# Reading a minibinder's interface with an acetyltransferase

The target is a ribosomal-protein-alanine acetyltransferase from Synergistales: MELDLCSSADLEGICSVEEQSSVSPWPREVIGADLSGDSPYLYLCARAGDRILGFGTVLRKGKTSELANLAVLPEFRRRGVGSQLLAGLAEIAESLGSLRMNLYVRESNTGAAKLYRLFGFSVLGRHTGYYADGEDALVMEASLPLRLPDDGDGGYPPPG

The starting design is a helical minibinder of 63 residues: SLEEEEFKIFLRHIAHLDPEDRLIMFNFQEEMVEEYGSEAREAFANMTVKELRELVEIVYKAR

In silico complex, binder last:
Amino acid sequence: MELDLCSSADLEGICSVEEQSSVSPWPREVIGADLSGDSPYLYLCARAGDRILGFGTVLRKGKTSELANLAVLPEFRRRGVGSQLLAGLAEIAESLGSLRMNLYVRESNTGAAKLYRLFGFSVLGRHTGYYADGEDALVMEASLPLRLPDDGDGGYPPPG
Amino acid sequence: SLEEEEFKIFLRHIAHLDPEDRLIMFNFQEEMVEEYGSEAREAFANMTVKELRELVEIVYKAR
């Protein structure tokens, strides 16, 4: 498995992962615009040969970057793909000047929240009714560089 | 085409919103274009990021 920045050539693979991993997938048109450049979003892809196994997206907001998406094909979850994507995105964010990374996670998704805590995230607050169905989000944040768990237990649902 | 350029401008602007707000605004823009056609498309293309943030709040409260 290799990690590298996504390009427009990866659009189909990214959309396929997104559709299989999210209850509210980002539209193809939005992803396509991000990949064509001139976007505050950066995409990192995890691949085996030509196959996209997962991807993650960070939104740069100055000294804070937001982990905006993290998606792994269901059959490749719990194999460190998500952990490696998160670590890679955090490294890129730090190299670009960010001091912190934040994210939003469904309050009901206690498994993801526990996993993010292993990476050094802590809950800063709650965003009432953040999701389209009215569910609250936990707002979590970590200082950069990110702490990485020794065991690499990285299978988890995407934020958002 | 003018339609493609207007949509491209819109997509660039919503990229500056928070991620969930992008989805809300994308879906709302599609609904309005389906209902009102080219006038809606042009209106969204002419909105600034600040105006789109404010519109998200209105759309969000109406849900």

The site includes the target's Glu29 to Ser36 helix and its flanking loops, a strand surface carrying Tyr41, Leu59, Glu66 and Ala68, and a loop from Thr128 to Ala132. Every structure and binding outcome here comes from computation rather than measurement. Each variant is built from, and compared with, the best design so far, called the working design.

## Along the target's helix

Are F7Y, R22Y and F26H together likely to harm binding? Yes, the prediction is worse. In the starting design, binder Phe7 and Phe26 lie against target Glu29, with Phe26 also covering Pro27 and Val30. Binder Arg22 rests on target Val30 and Tyr41 and forms a salt bridge with Asp34. Tyrosine cannot supply that charge, but the variant has no reliable modelled position, so the cause stays uncertain.

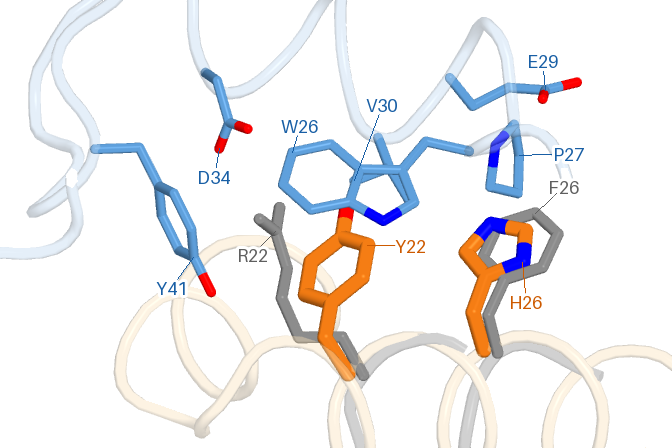
R22Y and F26H are overlaid on the earlier pose near target Pro27, Val30 and Asp34, with old side chains gray, new ones orange and target residues blue. These views use one predicted model apiece and draw its polar contacts as dashes; the description keeps to bonds found in a majority of the models.

Is the K8Q variant worse at binding than the working design? No, it is predicted to be far better, and the swap stays. Binder Lys8 has no stable contact, and Gln8 only grazes target Ala33. Elsewhere, binder Pro19 leaves target Tyr41 and binder Leu23 leaves target Pro27. These contacts do not explain so large a gain.

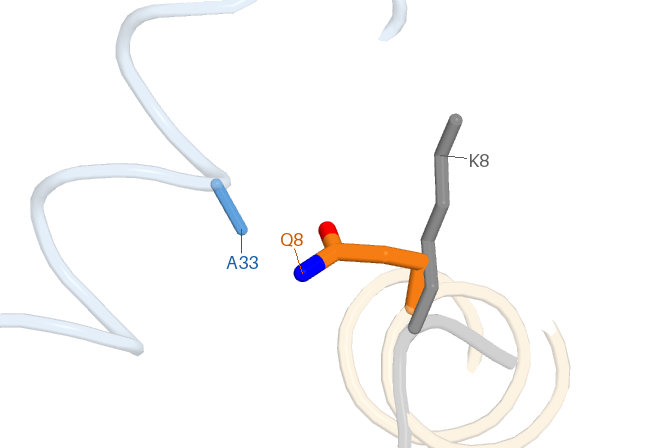
K8Q is shown beside target Ala33.

If we swap in L11I, does the binder hold on any differently? Yes, its predicted hold weakens. Leu11, in the binder's first helix, sits against target Glu29 and Ala33, whereas Ile11 meets Glu29 and Val30, and contacts shift elsewhere too. Isoleucine is similarly greasy but branches nearer the backbone, which suggests that shape matters here.

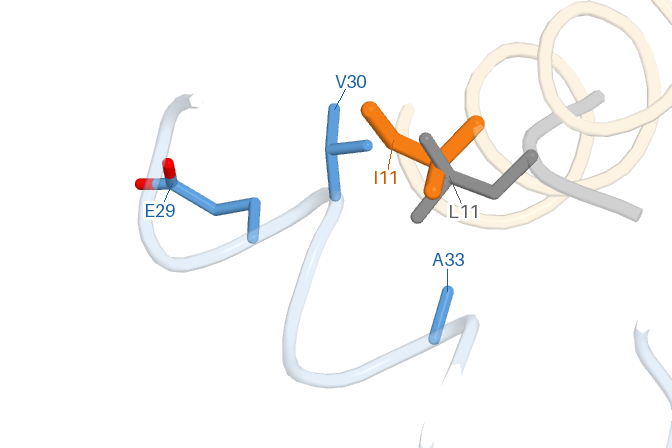
L11I is shown with target Glu29, Val30 and Ala33.

Can I order R12K, H16Y and K50E together without worrying about losing binding? Going by the prediction, yes: binding should improve, and all three join the working design. Binder Arg12 only brushes target Asp38, while Lys12 hydrogen-bonds to Ser36 and the backbone of Gly37. Binder Tyr16 rests on target Pro40, as histidine does, and binder position 50 makes no lasting contact either way. Lysine's amine suits those oxygen acceptors, though its contribution is not isolated.

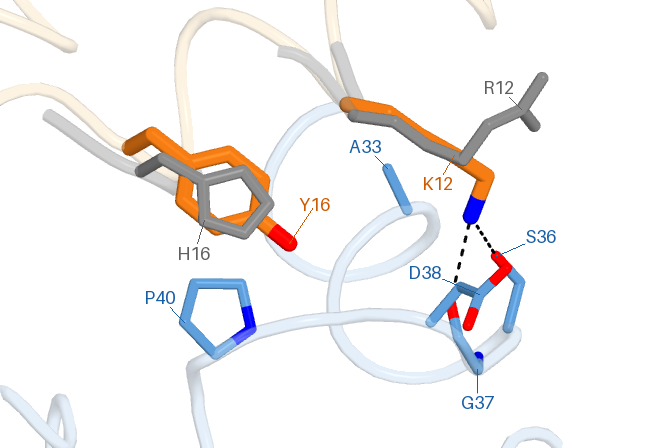
R12K and H16Y are shown near target Ser36, Gly37, Asp38 and Pro40.

## The rim and the binder's first loop

Should I expect E6Q to leave binding intact, or change it? Expect it intact: the prediction is about the same, and the working design is unchanged. The swap removes a charge from the binder's first helix, where neither Glu6 nor Gln6 steadily engages the target.

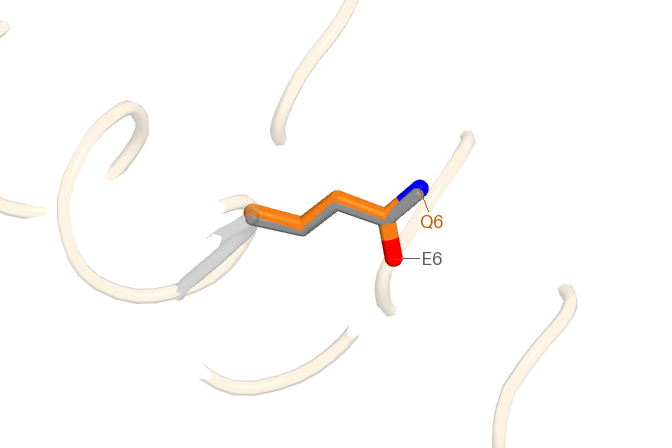
E6Q is shown with no target residue close enough to draw.

Does D18G make the binder stick better? No, predicted binding stays roughly where it is, so the swap is not adopted. In the starting design, binder Asp18 pairs with target Lys61 near the like-charged Glu66, but in the working design it has no stable partner. Gly18 merely skims target Tyr41 and Leu59, so little seems lost or gained.

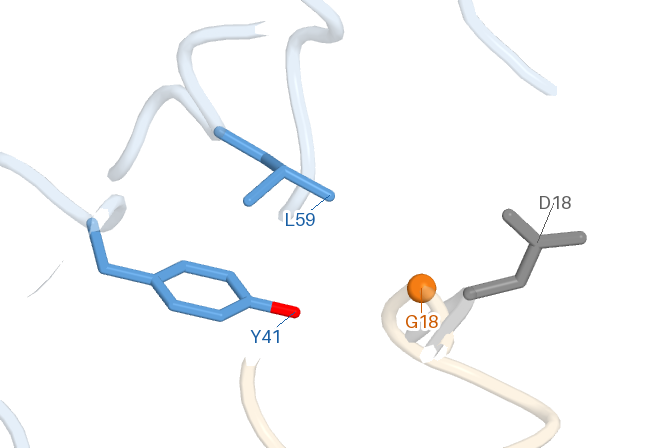
D18G is shown near target Tyr41 and Leu59.

Is combining E6Q, D18G, F28Y and M32Q likely to be harmful? No, it is predicted to help, and all four swaps carry forward. Binder positions 6, 28 and 32 lack steady contacts before and after, and Gly18 again just grazes target Tyr41 and Leu59. Binder Tyr60 gains a hydrogen bond to the backbone of target Thr128. The benefit may be indirect, and no single swap can claim it.

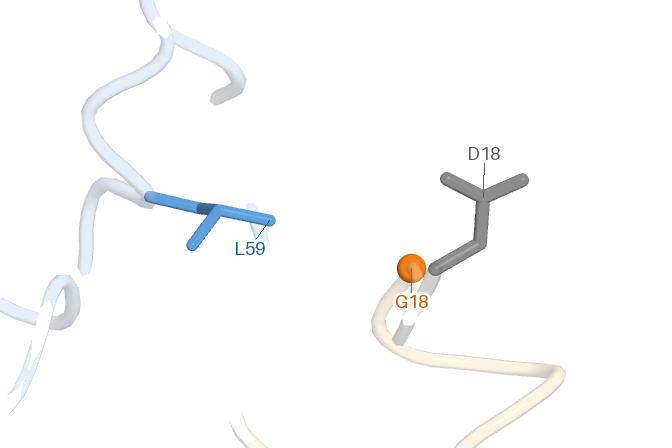
D18G is shown beside target Leu59.

## The central face

Is the L11V variant worse at binding than the working design? Yes, it is computed to be worse. Binder Val11 touches target Val30 and Ala33, giving up leucine's contact with Glu29, and binder Pro19 slips off target Leu59. As with isoleucine, being hydrophobic seems insufficient without leucine's shape.

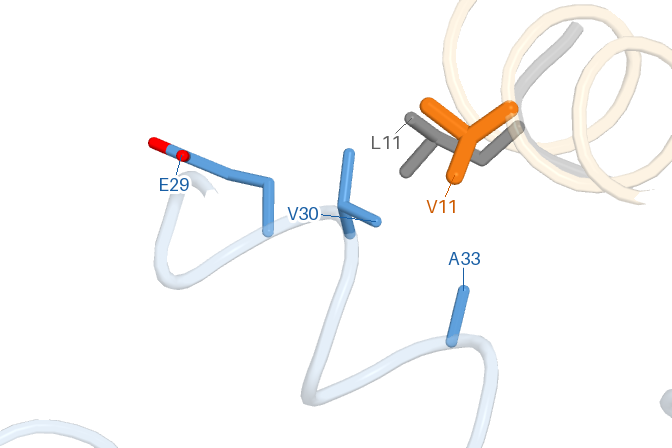
L11V is shown with target Glu29, Val30 and Ala33.

If we swap in F7L, E20K, R22M and L23D, does the hold change? Yes, it is predicted to be far weaker, with no dependable bound structure. In the working design, binder Phe7 meets target Glu29, Glu20 meets Tyr130 and Tyr131, Arg22 pairs with Asp34, and Leu23 meets Trp26. Removing the salt bridge and placing an acid beside tryptophan are both plausible costs.

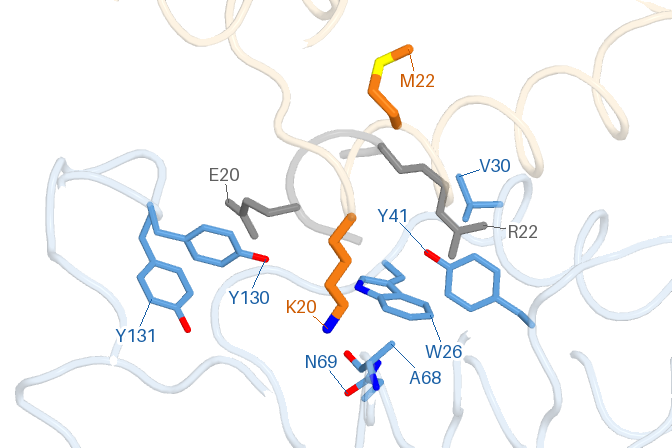
E20K and R22M are overlaid on the earlier pose near target Val30, Tyr41, Tyr130 and Tyr131.

Can I safely order K12S, P19K and E20Y together? No, predicted binding drops sharply, and the new contacts cannot be established. Serine may be too short to make binder Lys12's hydrogen bonds. Compact Pro19, nestled against target Leu59, Glu66 and Ala68, becomes a long charged residue, while binder Glu20 becomes a bulky ring beside target Tyr130 and Tyr131. Either could crowd the interface.

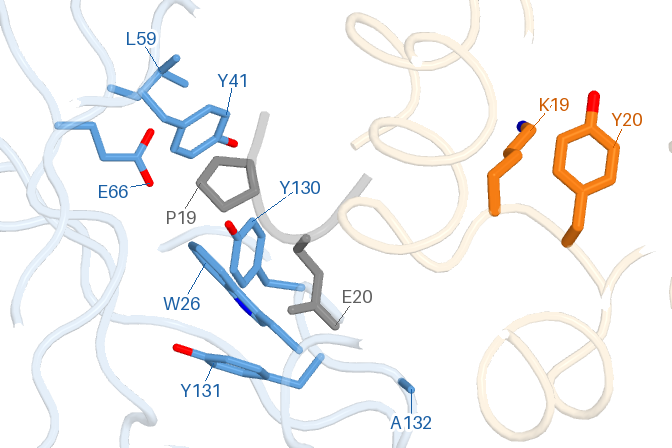
P19K and E20Y are overlaid on the earlier pose near target Leu59, Glu66, Tyr130 and Tyr131.

## The target's Thr128 to Ala132 loop and its surroundings

Should I expect Y16F, L23Q, E35K and Y60R to leave binding intact? No, expect a change for the worse. Binder Phe16 keeps the contact with target Pro40, and binder position 35 remains uninvolved. Binder Gln23 trades leucine's packing against target Trp26 for hydrogen bonds to Ser24 and the Pro25 backbone.

Binder Tyr60 bonds to the backbone of target Thr128 and Gly129 and lies against Gly129, whereas Arg60 bonds to the backbone of Gly129 and Tyr130 without that packing. Binder Pro19 also moves from target Leu59 to Trp26. The new hydrogen bonds may not repay the lost packing.

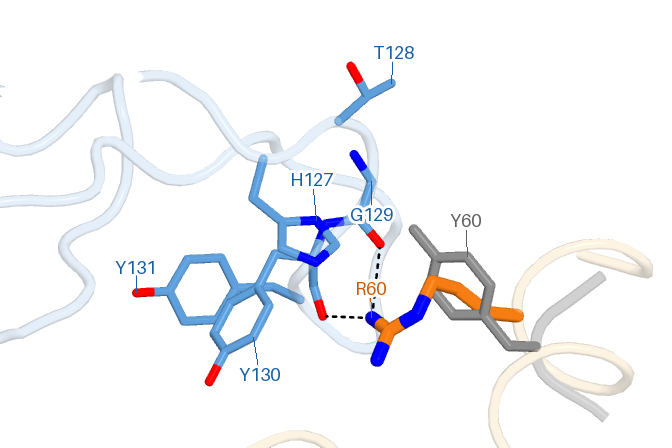
Y60R is shown beside target His127 through Tyr131.

Do L17M, R22H and Y60R make the binder stick better? No, modelled binding is much worse, and the variant cannot be placed reliably. Binder Leu17 only brushes target Tyr41 and Leu59, but Arg22 and Tyr60 are both well engaged. Histidine, shorter and mostly neutral, is probably a poor partner for target Asp34, though all three swaps could contribute.

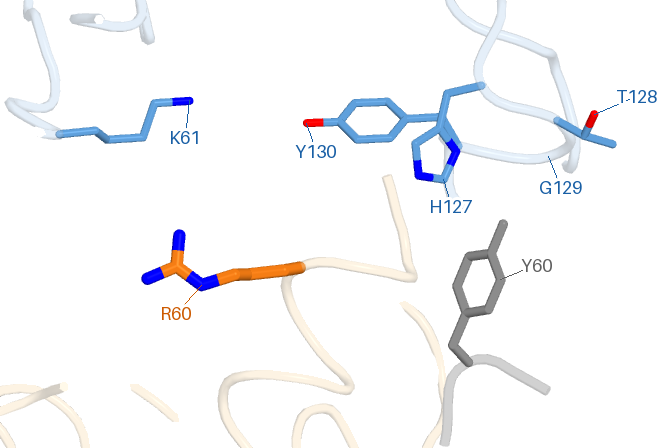
Y60R is overlaid on the earlier pose near target Lys61 and His127 through Tyr130.

Are L11M, A15V, R22Y and R63L likely to harm binding? Yes, the predicted harm is large, and no trustworthy pose emerges. Besides altering binder Leu11 and Arg22, this variant enlarges Ala15, which sits against target Pro40 and Tyr41. It also replaces binder Arg63, which rests on target Ala132 and bonds to the backbone from Gly129 to Tyr131. A leucine side chain offers no such donors.

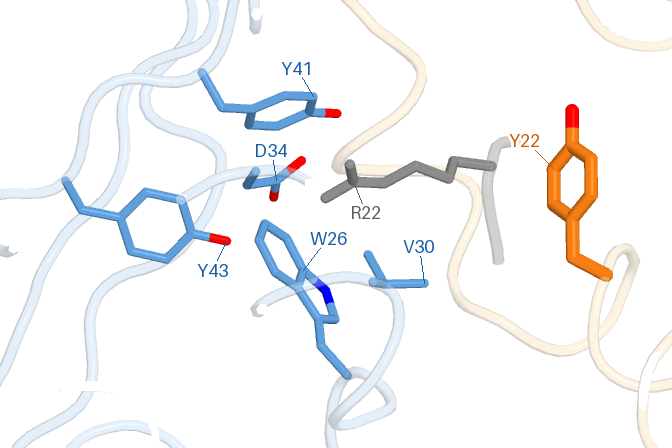
R22Y is overlaid on the earlier pose near target Val30, Asp34 and Tyr41.

## From target Trp26 to Pro40

Is the variant with L17F, L23I, F26Y and Y60S worse than the working design? Yes, it is predicted to be far worse, with its placement unresolved. It enlarges the lightly engaged binder Leu17 and reshapes Leu23 beside target Trp26. It also adds a hydroxyl where binder Phe26 covers the nonpolar target Pro27 and Val30, and removes binder Tyr60's ring from target Gly129. Any of these could spoil the fit.

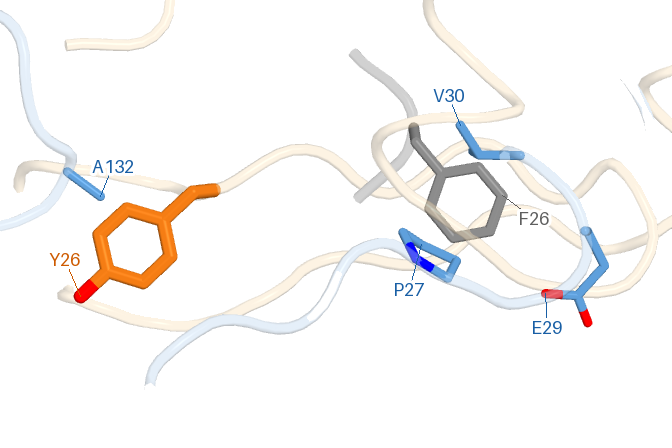
F26Y is overlaid on the earlier pose near target Pro27, Glu29 and Val30.

With Y16R, P19E, E20L and R22I, does the binder hold on differently? Yes, its predicted hold is much poorer, and its contacts are uncertain. Binder Tyr16's ring on target Pro40, Glu20 beside the target's tyrosines and Arg22's salt bridge are all replaced. Binder Glu19 would also sit near target Glu66, where like charges could repel.

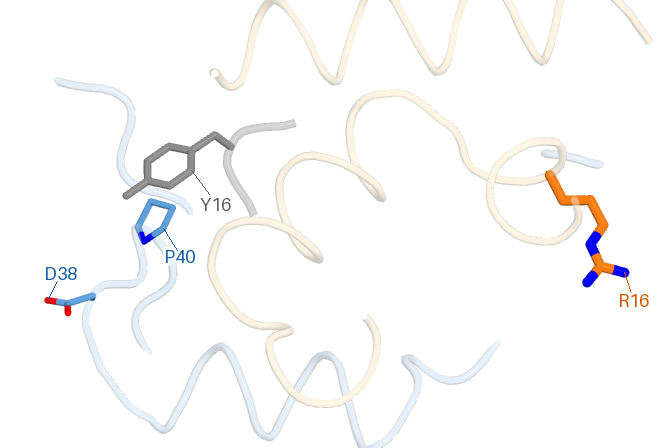
Y16R is overlaid on the earlier pose near target Asp38 and Pro40.

Can I order L11H without risking binding? No, binding is expected to fall steeply. Binder His11 touches target Val30 and Ala33 and hydrogen-bonds to Asp34, but loses leucine's contact with Glu29. Among other shifts, binder Tyr16 leaves target Pro40 and binder Pro19 leaves target Leu59. A polar ring here appears to disturb the packing by more than its hydrogen bond is worth.

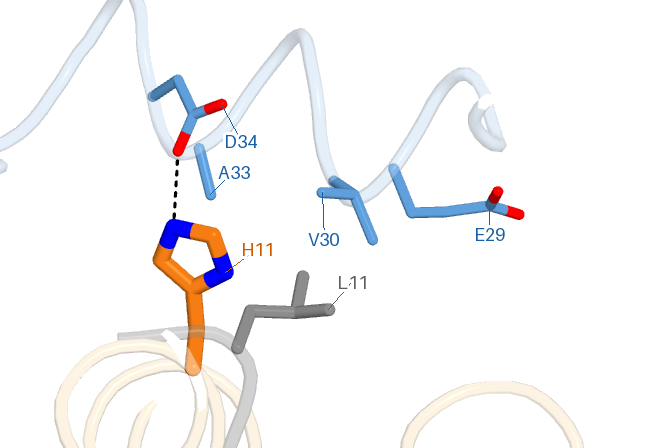
L11H is shown with target Glu29, Val30, Ala33 and Asp34.

## The whole interface

The best design carries E6Q, K8Q, R12K, H16Y, D18G, F28Y, M32Q and K50E, and is predicted to bind far better than the start, with a confidently modelled interface.

Its sequence is: SLEEEQFQIFLKHIAYLGPEDRLIMFNYQEEQVEEYGSEAREAFANMTVEELRELVEIVYKAR

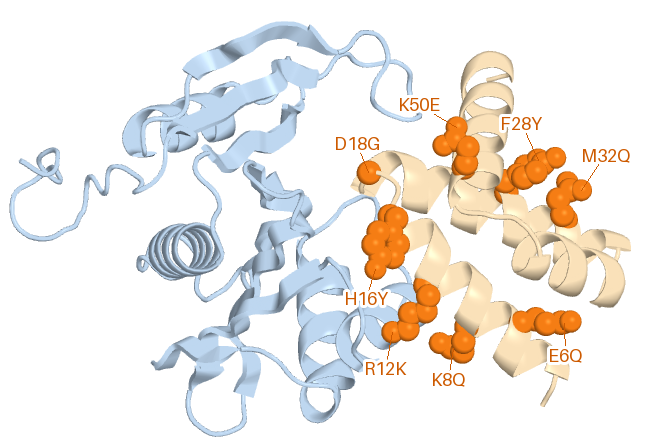
The final complex shows the target in pale blue and the binder in pale orange, with side chains that differ from the start as orange spheres.

Against the target's helix, the predictions favor leucine at binder position 11, where isoleucine, valine and histidine each fare worse alone. They also favor binder Arg22 opposite target Asp34: every variant replacing it does worse, although each carries other swaps. Glutamine is strongly preferred to lysine at binder position 8, for reasons the contacts leave open.

The remaining preferences rest on modelled contacts and combined swaps. They point to aromatic rings at binder positions 7, 16 and 26, compact Ala15 and Pro19 near the strands, and Leu23 against target Trp26. Binder Lys12, Tyr60 and Arg63 supply hydrogen bonds to the target's backbone, while Glu20 lies along its loop tyrosines. The predictions argue against replacing several of these contact residues at once, or giving up well-fitted nonpolar packing for an extra hydrogen bond.